# Reading the interface of a minibinder for FMN reductase

The starting design is a 68-residue minibinder that lays two helices against a bacterial FMN reductase. The structures and the effects reported here all come from computation, and none is measured.

Target sequence: MLALGGSTKPGSASERALSMAADASRATGAQVETITGRALMLPIYDTQTTERTPPTRALIEAVRRADALIIASPGYHGGISGMVKNALDYVEDLRRDERPYLDGRAVGLIGVAHGWQTAVGTLNQLRDVVHSLRGWPSPLGVAINDAAGLIGDDAANSDPHVVGQLQAMGRQVAEMAERLSPHPEPR

Starting design: SIIEELFEVLIDLVAALNSKKIKWGPEYDKLFDAYYLIVEKLQNGEYTEEEAKEEVKILKEQLEKLAS

Modelled complex:
């Protein structure tokens, strides 16, 4: 599995929420790689450029290896961040793979914003992007109103309902990946 | 729970796609858009669990018709 997202600030609310969901996936026995923060500060995706920087290639290969993803974005100006959207634009490099784009991949989604409507709007935009890339969003997505301080430094210092949603989603994504696999046996 | 029902419906939709009973195009978009609309409305409080269960029943009937 691949967990990606967060903001340019280390330990952002979206990065901490991503970590809680990823840890729940790990608790089911899944192996989860993480790409966050500055590792997602990639060149602007450009259809005229075929060269890739080492961080860009690392992202593309991590997506290629993944049977499932968890994606967390802060809500900026009514939608997902430019950094997260730019990272997802590079999924085009998988267009010729046996599983093109995000095809065959379960995707858990987290939207974090100041305000409920913005958090839900961010989550809905993530779902639309992932669906357009042929991924399958899990039915449980998590929208977090960060203005209420619901995500602390860890699960023990965070709101129990939000932690429960993140953990349930992380488990659901791992189960989805198992059941949607063309090879139903565990790795 | 309604989340478990939504999960099983998603598995059934993807299985129908993988068996080629549903193909990429208008039928796919309509079914998956309807599915994710239920998910969205349940998540933002527009649907109760009972209302979402009724919409899931309608969606399952549509899937059965297209997959037969």
């Amino acid at each position: 599995m691949l967990a990606l997202g967060g903001s340019t600030k280390p330990g952002s609310a979206s990065e901490r929420a991503l970590s809680m969901a990823a840890d729940a996936s790990r608790a089911t026995g899944a192996q989860v790689e993480t790409i966050t923060g500055r590792a997602l500060m990639l060149p602007i995706y450009d259809t005229q450029t075929t060269e890739r920087t080492p961080p860009t290639r690392a992202l593309i290969e991590a997506v290629r290896r993944a049977d499932a993803l968890i994606i967390a974005s802060p809500g900026y100006h009514g939608g997902i961040s430019g950094m997260v959207k730019n990272a997802l634009d590079y999924v085009e490099d998988l267009r010729r793979d046996e599983r093109p784009y995000l095809d065959g991949r379960a995707v858990g989604l987290i939207g974090v914003a100041h305000g409920w409507q913005t958090a839900v709007g961010t989550l809905n935009q993530l779902r639309d992007v992932v669906h357009s890339l042929r991924g399958w969003p899990s039915p449980l997505g998590v929208a977090i109103n960060d203005a209420a301080g619901l995500i602390g430094d860890d699960a023990a210092n965070s709101d129990p309902h939000v932690v429960g949603q993140l953990q349930a989603m992380g488990r659901q994504v791992a189960e989805m990946a198992e059941r949607l696999s063309p090879h139903p046996e565990p790795r | 729970s309604i989340i478990e029902e939504l999960f099983e419906v998603l598995i059934d939709l993807v299985a129908a796609l993988n068996s080629k009973k549903i193909k990429w195009g208008p039928e796919y978009d309509k079914l998956f858009d309807a599915y994710y609309l239920i998910v969205e409305k349940l998540q933002n409080g527009e649907y109760t669990e009972e209302e979402a269960k009724e919409e899931v029943k309608i969606l399952k009937e549509q899937l059965e018709k297209l997959a037969s």

The binder's first helix rests F7, L10 and I11 on the target's M176, while its E8 forms a salt bridge with R179. Its second helix reaches the target's R127, H131 and a loop bearing W136 and P139. Each candidate is made from, and compared with, the best design so far. Mutations always belong to the binder.

## Candidate 1

Binder F7 lies against the target's Q172, E175 and M176, and I11 against M176, R179 and L180. What does F7D+I11G do?

Prediction: The pair is predicted to impair binding and is dropped. No reliable pose emerges, perhaps because aspartate and glycine leave the greasy surface around M176 uncovered.

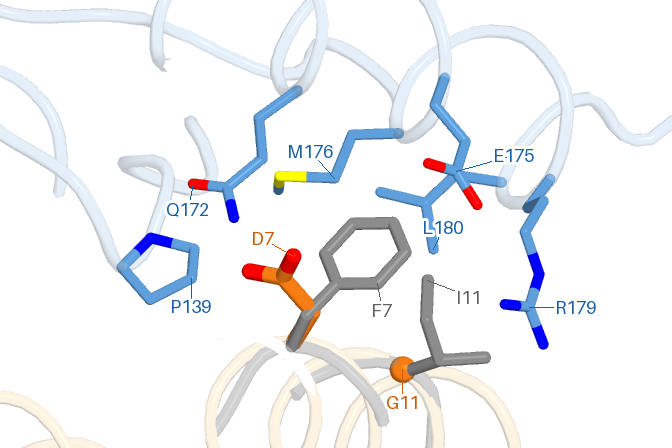
F7D+I11G laid onto the earlier pose near target M176 and R179, with old side chains gray, new ones orange and target residues blue. The close-ups each come from a single predicted structure, whose polar contacts are dashed; the text counts only contacts that most of the models share.

## Candidate 2

Binder I11 covers the target's M176, E40 grazes R127, and Q43 touches L123 and hydrogen-bonds to R127 and the G141 backbone. How does I11T+E40Y+Q43A fare?

Prediction: These mutations are expected to impair binding, so the starting design stays. The placement is too uncertain to read contacts, though smaller side chains at 11 and 43 may give up useful surface.

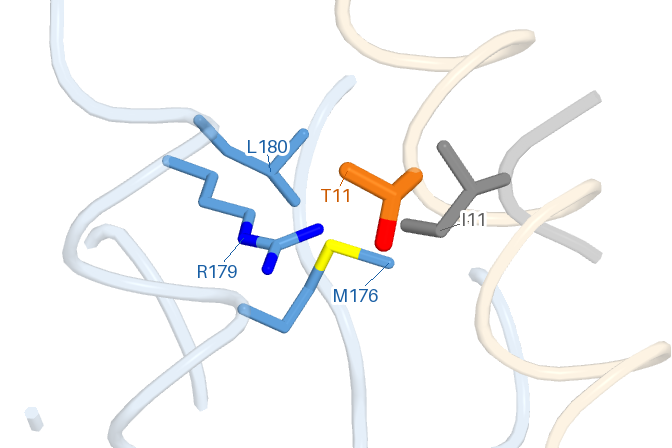
I11T beside target M176, R179 and L180.

## Candidate 3

Binder L6 sits on the target's P139, and E40 only brushes R127. What follows from L6F+E40I?

Prediction: Binding is predicted to be greatly impaired, and neither mutation is kept. Without a trustworthy pose, the contacts offer no explanation.

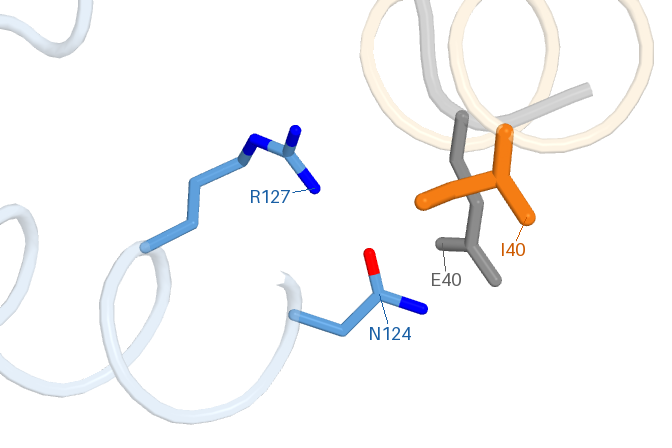
E40I laid onto the earlier pose near target N124 and R127.

## Candidate 4

Binder L13 has no steady partner, the loop residue W24 leans on the target's R134, and E40 grazes R127. What about L13A+W24K+E40K?

Prediction: This combination is predicted to improve binding greatly and becomes the best design so far. A13 meets the target's W136, while K24 forms a salt bridge with D103 and K40 with D128. Binder L10 also reaches A106, and Y36 reaches D128. Better charge matching and a closer fit at W136 are plausible causes, but their shares cannot be separated.

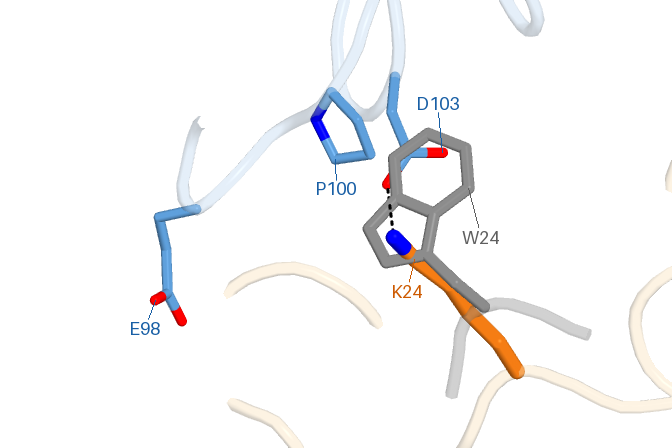
W24K near target E98, P100 and D103, with the old binder laid onto the new pose.

## Candidate 5

Binder F7 touches the target's Q172, E175 and M176, while F32 lies along H131, R134, G135 and W136. What happens with F7M+F32Q?

Prediction: Together they improve predicted binding, and both are carried forward. M7 holds E175 and M176, and binder L10 gains L180. Q32 still touches H131 and W136 but adds hydrogen bonds to the backbone of R134 and G135. An amide may suit this exposed backbone better than phenylalanine does, although M7 could also contribute.

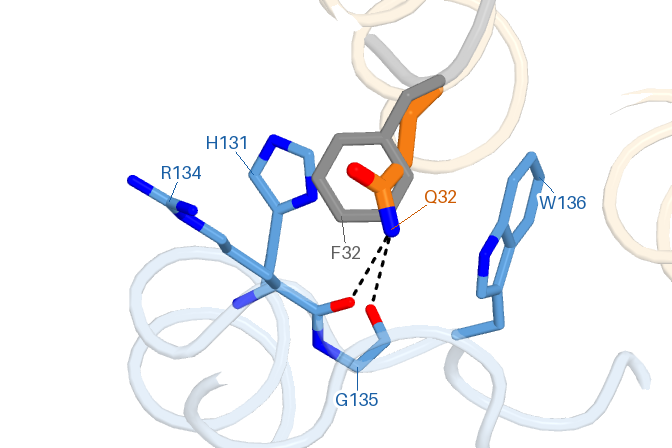
F32Q beside target H131, R134, G135 and W136.

## Candidate 6

Binder L10 contacts the target's A106, W136, M176 and L180, K24 pairs with D103, and Q32 bonds to the loop backbone. Where does L10A+K24E+Q32L lead?

Prediction: The candidate is predicted to impair binding and is set aside. A10 retains only W136, and L32 cannot make glutamine's hydrogen bonds. E24 and binder D29 form salt bridges with the target's R134, but E24 also puts negative charge near D103. The losses apparently outweigh the new pairings.

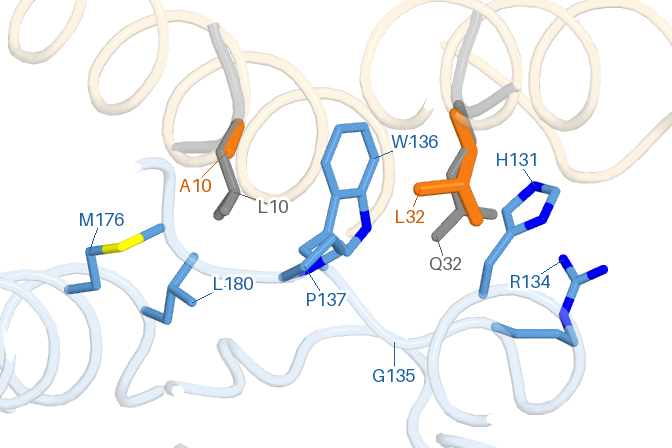
Q32L and L10A around target H131, R134, W136 and M176.

## Candidate 7

Binder E8 pairs with the target's R179, close to the like-charged E175. Y36 hydrogen-bonds to D128, and Q43 to R127 and the G141 backbone. What is the effect of E8L+Y36M+Q43N?

Prediction: Impaired binding is expected, so nothing is kept. L8 scarcely reaches R179, and M36 trades D128 for P137, which binder Y35 loses. The shorter N43 holds R127 but bonds to the P139 backbone instead of G141. The lost salt bridge may matter, though it is not tested alone.

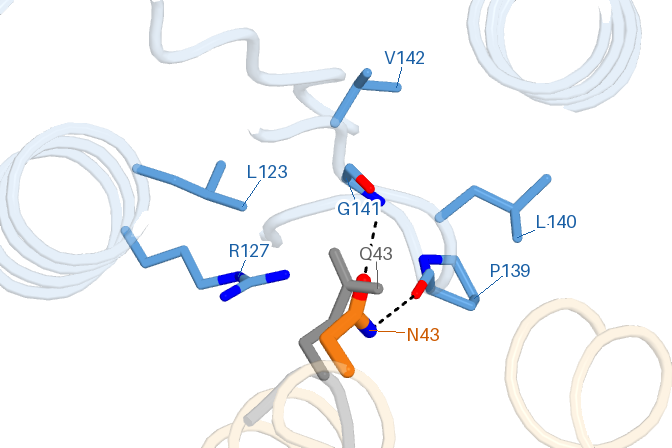
Q43N near target R127, P139 and G141.

## Candidate 8

Binder V14 touches the target's G104, W136 and L180, Y28 hydrogen-bonds to W136, and K40 pairs with D128. How does V14F+Y28W+K40R compare?

Prediction: It is predicted to impair binding and goes no further. F14 keeps valine's partners and R40 keeps the salt bridge, but W28 loses the hydrogen bond. Binder N18 gains contacts, while L10, I11 and A13 each lose ground, suggesting that added bulk shifts the first helix.

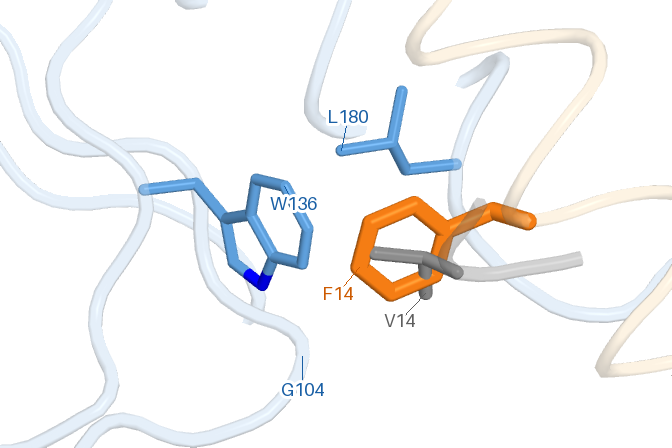
V14F among target G104, W136 and L180.

## Candidate 9

Binder M7 rests on the target's E175 and M176, and A13 on W136. What comes of M7N+A13M?

Prediction: A large impairment of binding is predicted, and the pair is discarded. N7 touches P139 and M176, and M13 still meets W136, but binder Y28 loses its hydrogen bond there and I3 and L10 lose some packing. Asparagine may be too polar at 7, or methionine too large at 13.

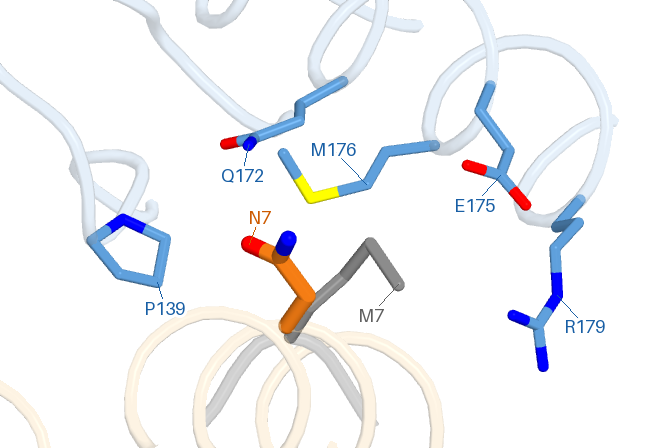
M7N near target P139, E175 and M176.

## Candidate 10

Binder I3 touches the target's P139 and L140, L10 sits between W136 and M176, and Q43 bonds to R127 and G141. What does I3V+L10F+Q43Y bring?

Prediction: Predicted binding is essentially unchanged, so the best design so far stands. V3 keeps its partners, F10 adds R105, and Y43 exchanges hydrogen bonds for packing against V120, L123 and R127. New surface may offset the lost bonds, which include that of binder Y28 to W136.

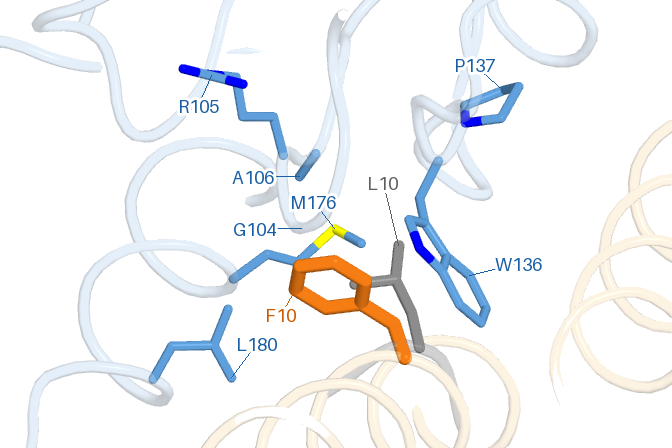
L10F among target R105, A106, W136, M176 and L180.

## Candidate 11

Binder M7 contacts the target's E175 and M176, and L17 just reaches D103. What might M7L+L17K do?

Prediction: The two are predicted to impair binding and are not adopted. K17 pairs with D103, but binder K24 loses that same salt bridge, so the new charge seems merely to replace the old. L7 leaves E175 for P139 and Q172, while binder I3 loses L140 and L10 loses L180.

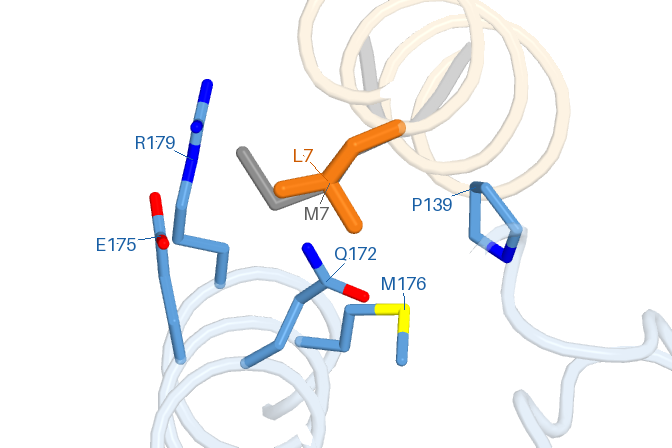
M7L near target P139, Q172, E175 and M176.

## Candidate 12

Binder L10 nestles by the target's W136 and M176, D33 hydrogen-bonds to H131, and V39 touches P139. How does L10F+D33H+V39F turn out?

Prediction: Binding is expected to be severely impaired, and the candidate is dropped. F10 trades L180 for S138 and P139, H33 keeps its hydrogen bond, and F39 adds R127, which binder Y36 loses. Since candidate 10 tolerates L10F, suspicion falls on the other mutations, or on F10 and F39 crowding P139 together.

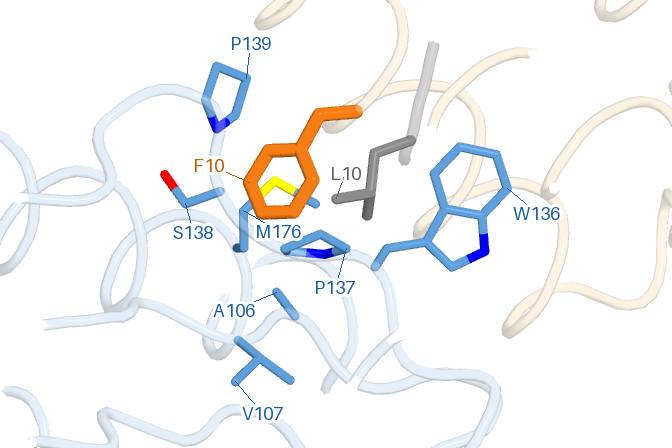
L10F near target A106, W136, S138, P139 and M176.

## Candidate 13

Binder I11 lies on the target's M176 and R179, V14 on G104, W136 and L180, and Q32 bonds to the loop backbone. What results from I11L+V14T+Q32T?

Prediction: The set sharply impairs predicted binding and is left behind. L11 adds L180, but T14 retains only L180 and T32 only W136, and binder Y28 loses its hydrogen bond. A loosened grip around W136 is a likely cause.

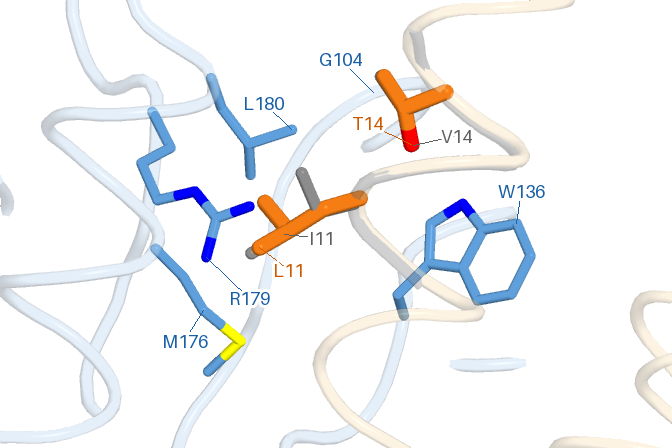
I11L and V14T near target W136, M176, R179 and L180.

## Candidate 14

Binder L10 fills a largely nonpolar site on the target. Y35 touches W136 and P137, bonding to the latter's backbone, and N44 hydrogen-bonds to N124. What about L10Q+Y35Q+N44S?

Prediction: These are predicted to impair binding substantially, and none is retained. Q10 bonds to the W136 backbone but loses A106 and L180, Q35 loses P137, and S44 has no steady partner. The new hydrogen bond probably cannot repay so much lost contact.

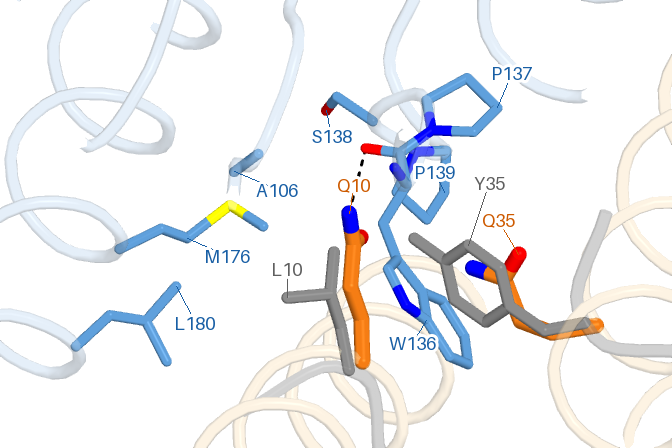
L10Q and Y35Q around target A106, W136, P137 and M176.

## Candidate 15

Binder M7 meets the target's E175 and M176, while Y35 spans W136 and P137. What does M7L+Y35D change?

Prediction: Here binding is predicted to be heavily impaired, so the pair is rejected. L7 sits as in candidate 11, D35 loses P137, and binder E8 loses its salt bridge. The larger drop than in candidate 11 hints that tyrosine matters at 35, though that candidate also carries L17K.

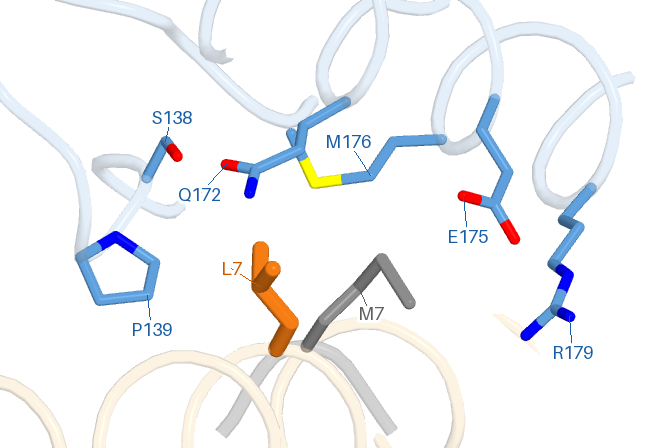
M7L beside target P139, Q172 and M176.

## Candidate 16

Binder Y36 touches the target's R127 and H131 and hydrogen-bonds to D128, while K40 touches R127 and pairs with D128. How does Y36M+K40V perform?

Prediction: Binding is expected to stay about level, and the best design so far remains. M36 keeps R127 and H131 and adds P137, while V40 only skims N124 and R127. The bonds to D128 thus appear dispensable in this setting, perhaps offset by methionine's packing.

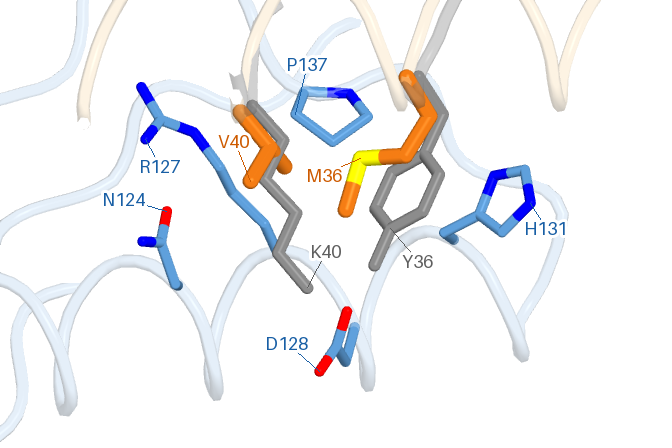
Y36M and K40V near target R127, D128, H131 and P137.

## Candidate 17

Binder L10 touches the target's A106, W136, M176 and L180, and Q32 bonds to the backbone of R134 and G135. What follows from L10Y+Q32Y?

Prediction: The tyrosines are predicted to impair binding greatly and are not kept. Y10 hydrogen-bonds to the backbone of R105 and A106, and Y32 to that of H131 and G135, while binder I3 loses L140 and I11 loses M176. These contacts do not explain so large a drop, though crowding is possible.

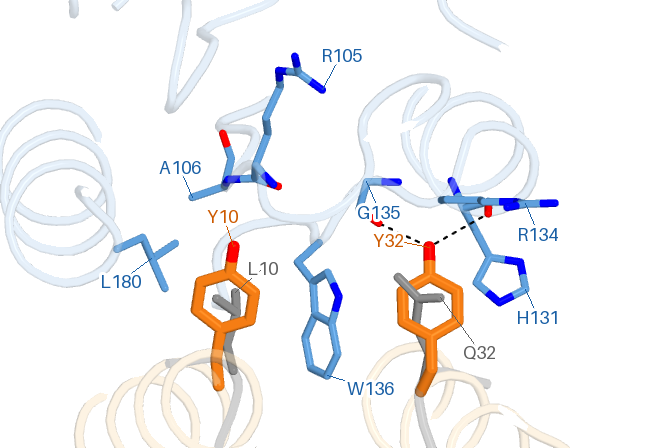
L10Y and Q32Y around target R105, A106, H131, G135 and W136.

## Candidate 18

Binder I11 rests on the target's M176 and R179, and Y36 on R127, D128 and H131. Where does I11Q+Y36W leave the design?

Prediction: The pair impairs modelled binding and is dropped. Q11 keeps its neighbours, W36 loses D128, and binder E8 loses its salt bridge. Because candidate 16 manages without D128, a polar side chain on M176 or tryptophan's bulk seems the likelier cause.

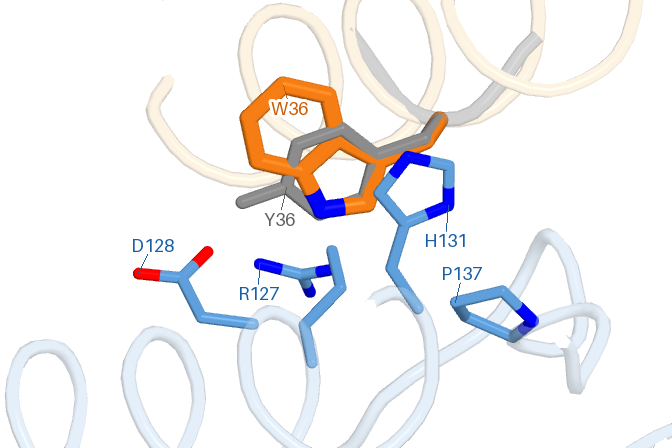
Y36W beside target R127, D128 and H131.

## What this target wants

The best design overall is candidate 5, which carries F7M+L13A+W24K+F32Q+E40K. It has a confidently modelled interface and is predicted to bind far better than the start.

Final design: SIIEELMEVLIDAVAALNSKKIKKGPEYDKLQDAYYLIVKKLQNGEYTEEEAKEEVKILKEQLEKLAS

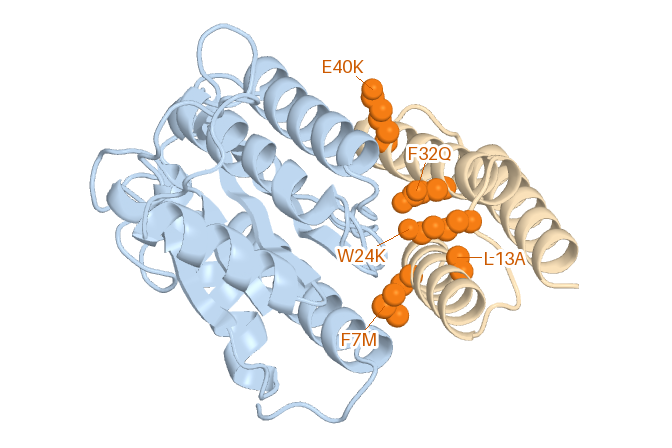
The final complex, with the target pale blue, the binder pale orange and the changed side chains as orange spheres.

Every candidate combines mutations, so these preferences are inferences. On the first helix, the predictions favor nonpolar side chains covering the target's W136, M176 and L180: methionine at binder position 7, leucine at 10 (or, in one setting, phenylalanine), isoleucine at 11, and small residues at 13 and 14.

Around the target's W136 loop, they favor glutamine at binder position 32 and tyrosine at 28 and 35, which combine packing with hydrogen bonds. At the edges, they favor lysine at 24 facing D103 and glutamate at 8 facing R179. Lysine at 40 suits D128, although positions 36, 40 and 43 show room for alternatives.

The predictions argue against polar replacements at 7, 10 and 11, extra bulk at 13, 14 or 39, shorter side chains at 32 and 35, and a second lysine competing for D103.